The target is an ASCH domain-containing protein from Sphingobacterium, and the sequence used here may represent a single domain of it. The site in question spans helices, strands and loops, and presents a mixture of charged, polar and hydrophobic side chains to an antibody Fv.

Target sequence: MEHINFSKNWNNKLDCEAFTTLRMPNERYKTGQVFEITLNEESKGCATLVAIKYINLEDITEYIARLDTGCSAEDCKNLIRDIYPKADFTQQRLAYLLFVKSKDN

Starting Fv: VH: EVQLVQSGAEVKKPGSSVKVSCKASGYGLSDAIISWVRQAPGQGLEWMGEIVVYLGIIYYAQKFQGRVTITADESTSTAYMELSSLRSEDTAVYYCARIDDDINKKRYWGQGTLVTVSS VL: NFMLTQPHSVSESPGKTVTISCTRSSGSITDGLVQWYQQRPGSAPTTVIYRNNERPSGVPDRFSGSIDSSSNSASLTISGLKTEDEADYYCQSVDKSVKTDVFGGGTKLTVL

The predicted pose of the binder on its target:
């Protein structure tokens, strides 16, 4: 089973039935796939990856940022630049992942 | 817990090459950045380069460009660093270190591999 | 390209507080996140601070990190010093312009 780790429960989103995350593109992200969700190595149950959008860093809106991180769009972009300090975001897009929790968790 | 286990100590002659392995336990390498850092006796830490496994991107420190080759094999969860044209000043402990894609924060270190270059 | 400069050594008595500095030679210290590593003799390094001031699980809260833009430096502060804190300490940041990791020269902490 694939897994996806979170270092922080940004905006308490991991407590919701559906949540998003912004990550670098990775071939392991496939719609319909079930992931084990962990927060600081502690399981938060399983969720299904139901949608993927590829977006530019500069196209992050207040809607995306506030729901995903609880931060403003500009603060969210700066956080992503700090998390991926070697990335060139003029050439590199992000994967915007939508997860829905499994009912039998 | 993620653990990194490195290959054993090596004694090499000048002009030869060494290839150090770094095997990840727990989760595989598909979301990892694996970096290589060396430490000469009595000296500080020196970054050599890294592989962003999930993007297939490799960065090298300028000092080692042309002598170091960093690779990863996801099927065996093992990263490799090969240093060629060895000299006595390459005697050091070589560490691998891991950062996962979901965090750019905590680096997990292997136990180190002593490479001794002597004639 | 920049360097991170640390004092070669610091010493302090058990129970006291020590601060280890990490000064960036060019560009701003705020341009990259700063990590701190502890290395006990004969052991691999371990992370004690990441993202300037965050502690990994298992690191005592007497370890703290800070950034000072005016002196262009980062600092590791260890309060309530214990003899087991005797180790080498390294700061590290990223040079985004050349996409390399930069380590400080290291500081030997002696607890007398």
């Amino acid at each position: 089973m694939e897994h996806i780790n979170f270092s922080k429960n940004w905006n308490n989103k991991l407590d919701c039935e559906a949540f998003t995350t912004l990550r670098m593109p990775n071939e392991r992200y496939k719609t319909g796939q079930v992931f084990e969700i962990t927060l600081n190595e502690e399981s938060k149950g399983c969720a299904t990856l139901v949608a993927i959008k590829y977006i530019n860093l500069e196209d992050i809106t207040e809607y995306i940022a506030r729901l995903d991180t609880g931060c403003s769009a500009e603060d969210c972009k700066n956080l992503i630049r700090d998390i991926y300090p070697k990335a060139d975001f003029t050439q590199q897009r992000l994967a915007y992942l939508l997860f829905v929790k499994s009912k039998d968790n | 817990e993620v653990q990194l286990v490195q290959s054993g100590a090596e004694v090499k002659k000048p002009g030869s090459s060494v290839k150090v392995s770094c095997k990840a336990s727990g989760y595989g390498l598909s979301d990892a950045i694996i970096s290589w850092v060396r430490q000469a006796p009595g000296q500080g830490l020196e970054w050599m380069g890294e592989i962003v496994v999930y993007l297939g991107i490799i960065y090298y420190a300028q000092k080692f460009q042309g002598r170091v080759t960093i690779t990863a094999d996801e099927s065996t969860s093992t990263a490799y660093m090969e240093l060629s044209s060895l000299r006595s000043e390459d005697t050091a402990v070589y560490y691998c270190a891991r950062i996962d894609d979901d965090i750019n924060k905590k680096r997990y270190w292997g136990q180190g591999t002593l490479v001794t270059v002597s004639s | 390209n920049f360097m991170l400069t640390q004092p070669h050594s610091v010493s302090e008595s058990p129970g006291k507080t020590v601060t280890i500095s990490c000064t960036r030679s060019s560009g701003s210290i705020t341009d990259g996140l700063v990590q701190w590593y502890q290395q006990r003799p004969g052991s691999a390094p371990t992370t004690v601070i990441y993202r300037n001031n965050e502690r990994p699980s298992g690191v005592p809260d007497r370890f703290s990190g800070s950034i000072d833009s005016s002196s262009n430096s980062a600092s590791l502060t260890i309060s309530g010093l214990k003899t087991e804190d005797e180790a080498d300490y390294y700061c590290q940041s990223v040079d985004k312009s050349v996409k390399t990791d930069v380590f400080g020269g290291g500081t030997k902490l002696t607890v007398l």

All structures and changes in binding described here come from computational prediction, with no laboratory measurement behind them. Numbering runs sequentially along each chain and follows no antibody scheme. Binder residues are labelled heavy or light, and all others belong to the target. Each candidate is made from, and compared with, the baseline, meaning the best design so far.

The first candidate carries heavy Y54L and is predicted to bind far worse. In the starting design, this CDR-H2 tyrosine rests against target Met24 and Asn26, whereas with leucine the Fv cannot be placed reliably. Leucine is hydrophobic but shorter and branched, which suggests that this patch needs the reach or flat face of a ring.

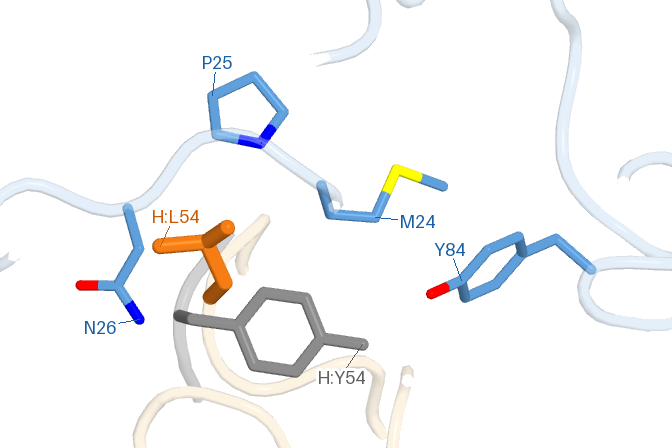
Heavy Y54L near target Met24, Pro25, Asn26 and Tyr84, with the old side chain in gray, the new in orange and target residues in blue. The close-ups each come from a single predicted structure, whose polar contacts are dashed; the text counts only contacts that most of the models share.

Heavy N104D, in CDR-H3, leaves predicted binding about the same. The asparagine lies against target Ile83 and hydrogen-bonds to its backbone. Aspartate, which has no side-chain donor, settles instead against Ser7 and Lys8 and bonds to Ser7 through its own backbone. Heavy Asp101 also gains contacts with Arg23 and Met24, and light Arg51 with Trp10. Gains and losses apparently cancel, and the mutation is not kept.

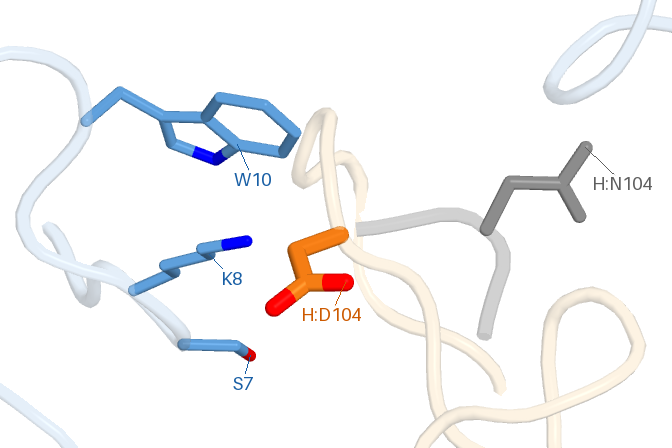
Heavy N104D with target Ser7, Lys8 and Trp10, the old binder superimposed on the new pose.

For heavy E50H, heavy D102I and light T100L together, the predicted effect is strongly negative. In the baseline, heavy Glu50 forms a salt bridge with target Lys86, heavy Asp102 hydrogen-bonds to the backbone of Asn5, and light Thr100 only grazes Lys86. The candidate yields no dependable complex. Losing either carboxylate could be responsible, but the mutations cannot be separated.

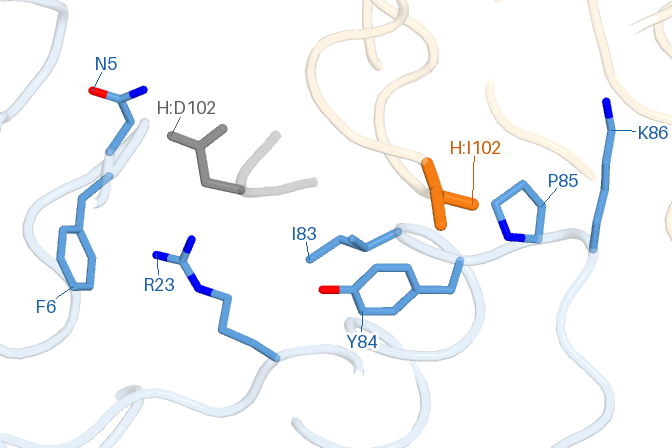
Heavy D102I, overlaid on the earlier pose, with target Asn5, Phe6, Arg23 and Ile83 to Lys86.

Heavy Y27Q has an essentially neutral predicted effect and is not retained. The CDR-H1 tyrosine leans on target His3, which glutamine scarcely reaches. This aromatic contact therefore seems to contribute little.

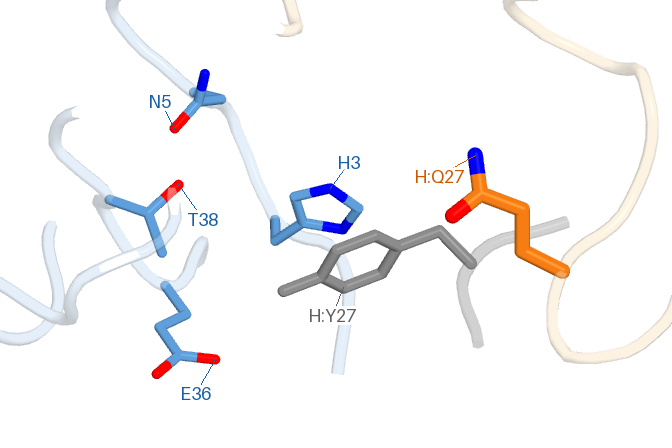
Heavy Y27Q beside target His3, Asn5, Glu36 and Thr38.

With heavy E50Y alone, the Fv is predicted to bind much worse. A bulky, neutral ring replaces the CDR-H2 carboxylate that pairs with target Lys86, and no convincing binding mode remains. The position evidently matters in its own right, probably through lost charge pairing, crowding of the lysine, or both.

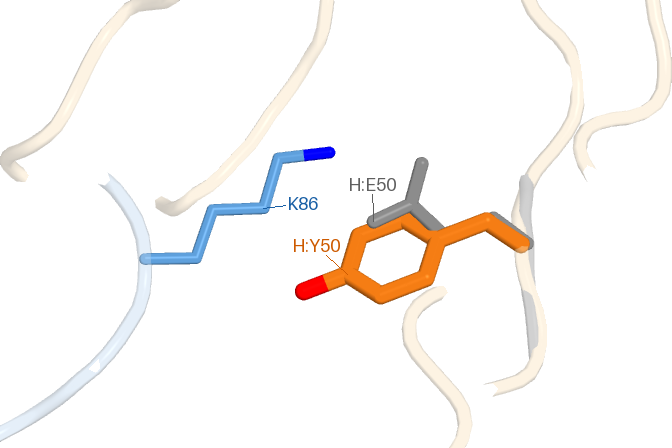
Heavy E50Y and target Lys86, with the variant placed on the earlier pose.

The next candidate combines heavy E50W, heavy D102Q and light K96Q, with a large negative predicted effect. It removes the side chains that link heavy Glu50 to target Lys86, heavy Asp102 to Asn5, and light Lys96 to Asp82 and Pro85, and its placement is uncertain. Given the result with tyrosine, tryptophan at heavy position 50 may be sufficient explanation.

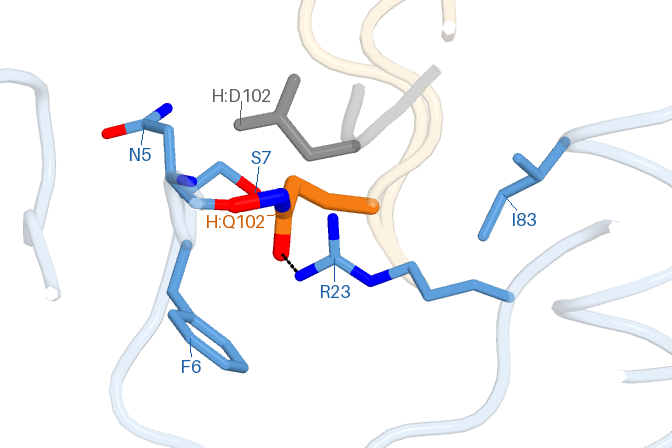
Heavy D102Q among target Asn5, Phe6, Ser7, Arg23 and Ile83.

Heavy D101S, light L33H and light D101F give a candidate predicted to bind far worse. Beforehand, heavy Asp101 hydrogen-bonds to target Tyr84, light Leu33 touches Asp82, and light Asp101 forms a salt bridge with Lys86. Afterwards, no contacts can be assigned with confidence. Light Asp101 shares the lysine with heavy Glu50, so phenylalanine there is a plausible cause, although the other mutations may contribute.

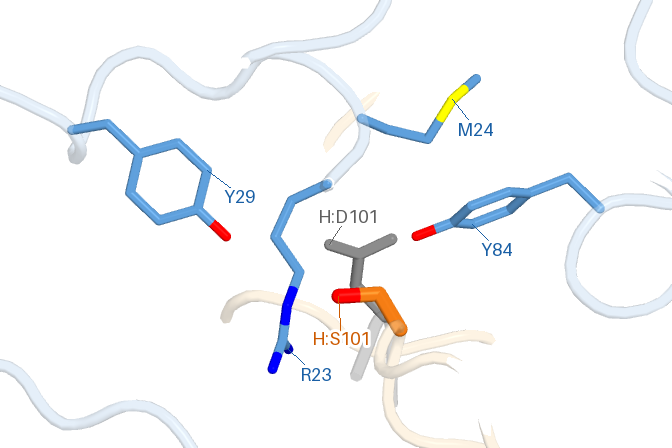
Heavy D101S with target Arg23, Met24, Tyr29 and Tyr84.

When heavy N104D, heavy K105Y and light L33A are combined, the predicted effect is positive. Heavy Asp104 stays against target Ile83 without the former hydrogen bond, heavy position 105 makes no lasting contact as either residue, and light Ala33 still touches Asp82. Elsewhere, light Arg51 comes to rest on Leu79 and Asp82, while light Lys96 loses its salt bridge to Asp82. The smaller alanine may make room for the arginine, but no single mutation can be credited. All three enter the new baseline.

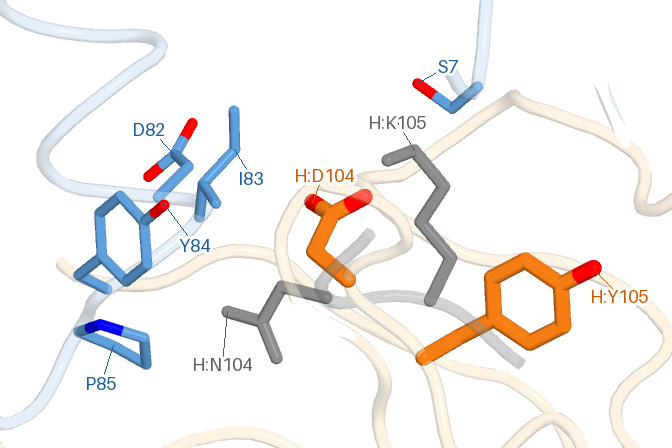
Heavy N104D and K105Y near target Ser7 and Asp82 to Pro85.

On this baseline, light V94Y is predicted to make binding much worse. The CDR-L3 valine fits against both target Pro85 and Lys86, whereas tyrosine keeps only Pro85. The ring is probably too large for a space that suits a compact side chain beside the lysine.

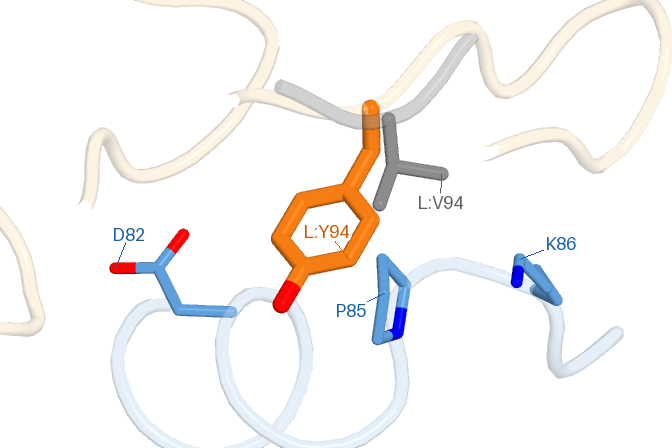
Light V94Y beside target Asp82, Pro85 and Lys86.

Pairing heavy R107K with light D101P has a strongly negative predicted effect. In the baseline, heavy Arg107 forms a salt bridge with target Glu41, as light Asp101 does with Lys86, but the candidate has no trustworthy bound arrangement. The heavy mutation conserves charge, so suspicion falls mainly on the proline, which removes an acid and constrains the backbone.

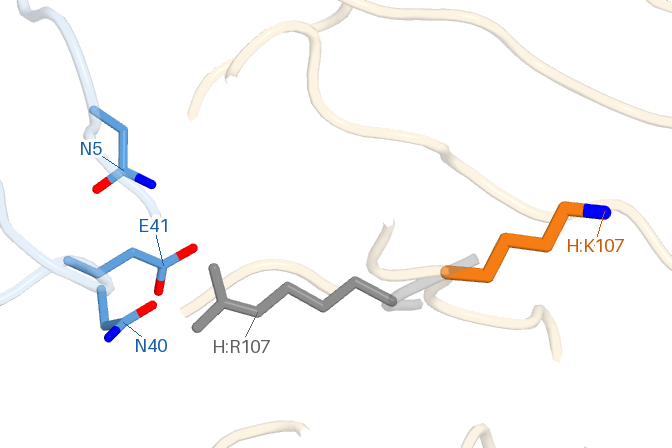
Heavy R107K, overlaid on the earlier pose, with target Asn5, Asn40 and Glu41.

Heavy S30G, heavy I103L and light A33L together leave predicted binding roughly unchanged, and the baseline stands. Heavy Gly30 preserves the hydrogen bond to target Asn26, which uses the binder's backbone, while heavy position 103 shifts from Ser7 to Ile83. Heavy Asp102 gains a bond to Asn5, and heavy Tyr105 reaches Pro85. Light Arg51 leaves Leu79 and Asp82 as light Lys96 recovers its salt bridge, consistent with the size of light residue 33 governing which basic side chain approaches Asp82.

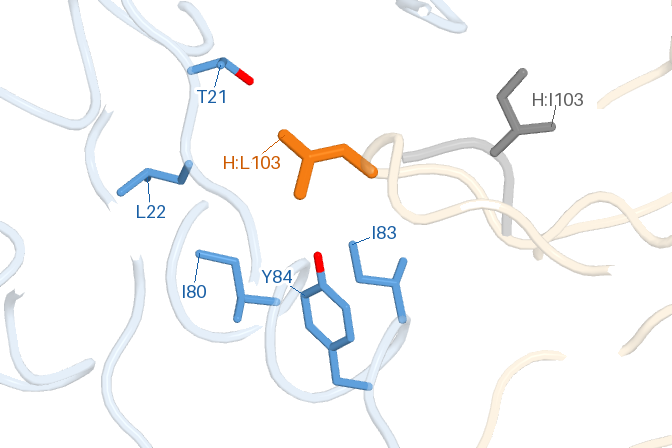
Heavy I103L with target Thr21, Leu22, Ile80, Ile83 and Tyr84, the old binder superimposed on the new pose.

With heavy D31T and light D101W, the Fv is predicted to bind much worse. Each mutation removes a salt bridge, from heavy Asp31 to target Arg28 and from light Asp101 to Lys86, and the complex can no longer be modelled reliably. Neither replacement carries a charge, and tryptophan adds considerable bulk, so either or both may be at fault.

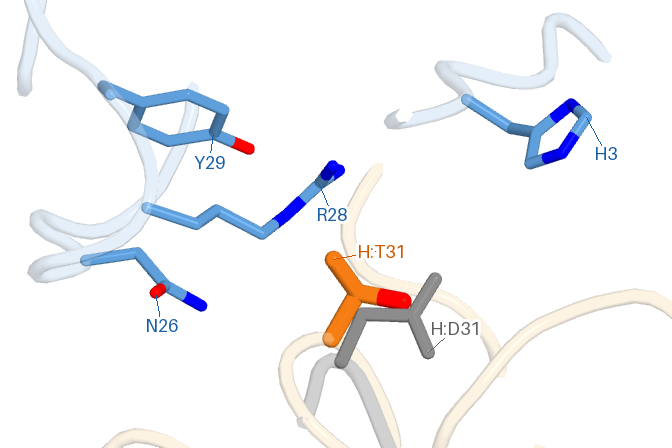
Heavy D31T with target His3, Asn26, Arg28 and Tyr29.

For light K99H with light D101Q, the predicted effect is strongly negative. Both CDR-L3 residues engage target Lys86 in the baseline: light Lys99 lies against it and hydrogen-bonds to its backbone, while light Asp101 pairs with its charge. The candidate's position on the target is unclear. Even a polar amide may be no substitute for the acid, although the histidine could share the blame.

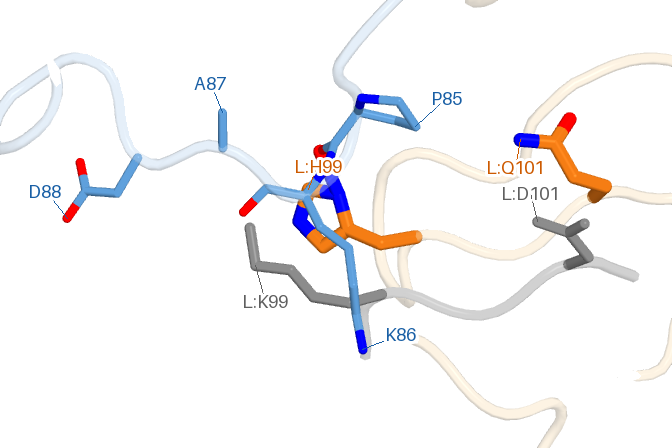
Light K99H and D101Q beside target Pro85, Lys86, Ala87 and Asp88.

A candidate bearing heavy I103Y and heavy Y105K is predicted to bind better. Where heavy Ile103 touches only target Ser7, the tyrosine nestles among Trp10, Leu22, Asp68, Thr69 and Leu79, hydrogen-bonding to Asp68 and the Leu22 backbone. Tyrosine suits such a pocket, offering a ring to its nonpolar walls and a hydroxyl to its polar groups. The restored heavy Lys105 lies along Ile83 and Tyr84, where its predecessor has no stable contact. Either mutation may contribute, and both pass into the baseline.

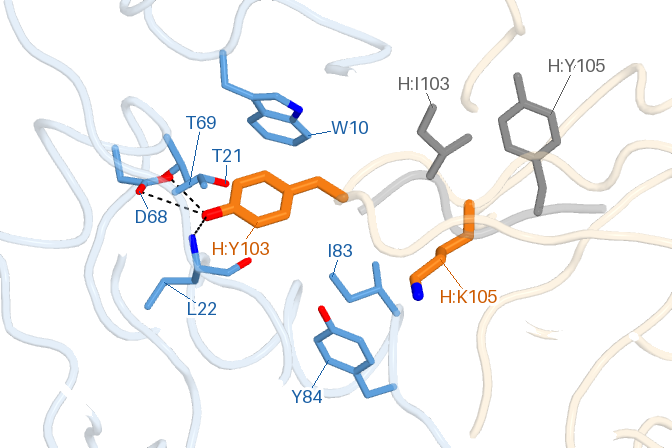
Heavy I103Y and Y105K with target Trp10, Leu22, Asp68, Thr69, Ile83 and Tyr84, the old binder superimposed on the new pose.

The predicted effect of heavy K105E is negative. Glutamate keeps the lysine's contact with target Ile83 but not with Tyr84, and heavy Tyr103 loses its close fit against Asp68 and Leu79. A new hydrogen bond from heavy Asp102 to Asn5 and a salt bridge from light Arg51 to Asp82 do not compensate. A shorter, negative side chain in an already acidic loop may disturb the seating of CDR-H3.

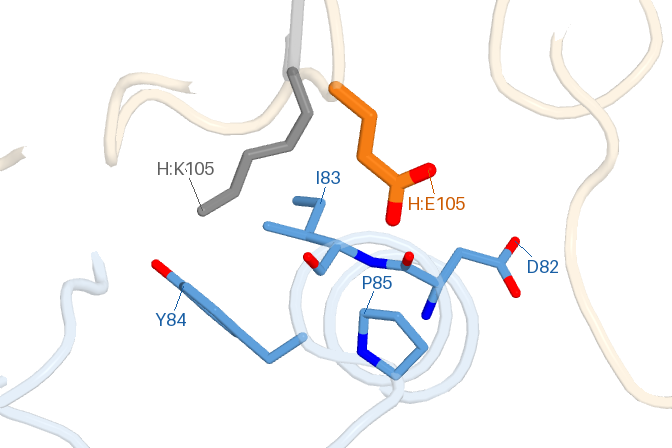
Heavy K105E near target Asp82, Ile83, Tyr84 and Pro85.

With heavy Y54E, the Fv is predicted to bind far worse. Glutamate still touches target Met24 and adds a hydrogen bond to Tyr84, but the wider interface shifts. Heavy Asp31 no longer lies against Arg28, and heavy Asp101 loses its hydrogen bonds to Arg23 and Met24, while contacts appear elsewhere with Thr38, Glu41 and Tyr84. Since leucine also fares poorly here, the aromatic shape seems to be what matters.

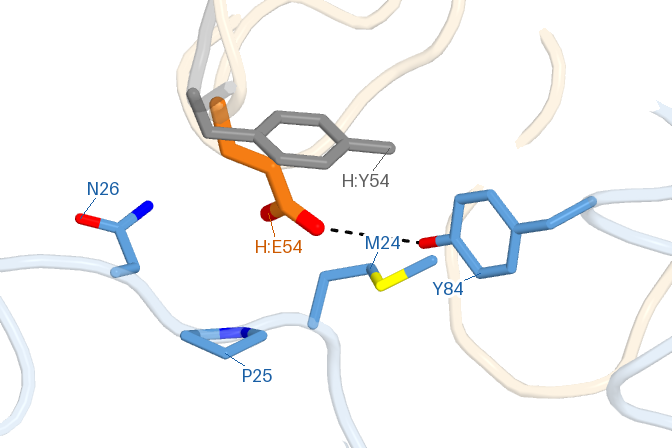
Heavy Y54E with target Met24, Pro25, Asn26 and Tyr84.

Heavy K106V has a positive predicted effect and is kept. Neither lysine nor valine at this CDR-H3 position touches the target consistently, so the contacts do not explain the gain. A β-branched residue might steady the loop, but this is conjecture.

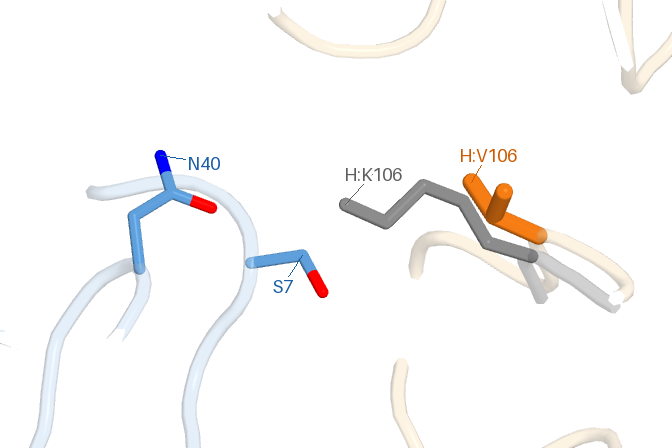
Heavy K106V with target Ser7 and Asn40.

This candidate is the best design overall. It differs from the start by heavy I103Y, N104D and K106V and light L33A, and it is predicted to bind far better, through a confidently modelled interface.

Final Fv: VH: EVQLVQSGAEVKKPGSSVKVSCKASGYGLSDAIISWVRQAPGQGLEWMGEIVVYLGIIYYAQKFQGRVTITADESTSTAYMELSSLRSEDTAVYYCARIDDDYDKVRYWGQGTLVTVSS VL: NFMLTQPHSVSESPGKTVTISCTRSSGSITDGAVQWYQQRPGSAPTTVIYRNNERPSGVPDRFSGSIDSSSNSASLTISGLKTEDEADYYCQSVDKSVKTDVFGGGTKLTVL

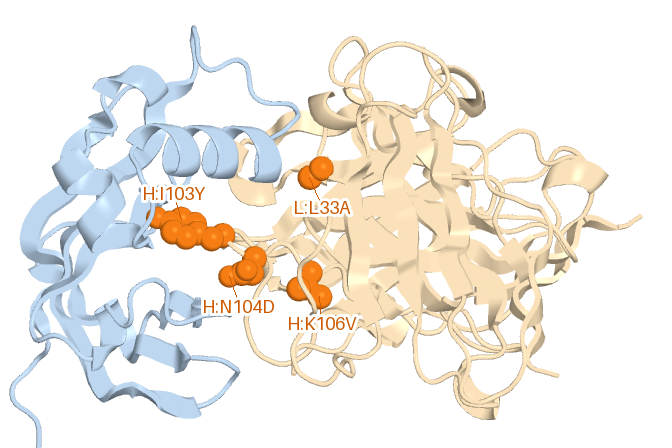
The final complex, with the target in pale blue, the binder in pale orange and side chains that differ from the start as orange spheres.

Taken together, the predictions favor a binder that surrounds target Lys86 with acids at heavy position 50 and light position 101, and with a compact hydrophobic residue at light position 94. The case for light Asp101 is less direct, since it is only ever mutated alongside other residues. The predictions also favor tyrosine at heavy position 54, against Met24, and a CDR-H3 that places heavy Tyr103 in the pocket lined by Trp10, Leu22, Asp68 and Leu79, with heavy Lys105 along Ile83 and Tyr84. In the final model, heavy Asp101, Asp102 and Asp104 supply the neighboring hydrogen bonds, although their separate value is not established.

Valine is preferred to lysine at heavy position 106, and alanine at light position 33 may help light Arg51 reach the target, while heavy position 27 tolerates losing its ring. The changes to avoid, on these predictions, are adding bulk or removing acids around Lys86, replacing heavy Tyr54 with an aliphatic or acidic residue, and reversing the charge of heavy Lys105.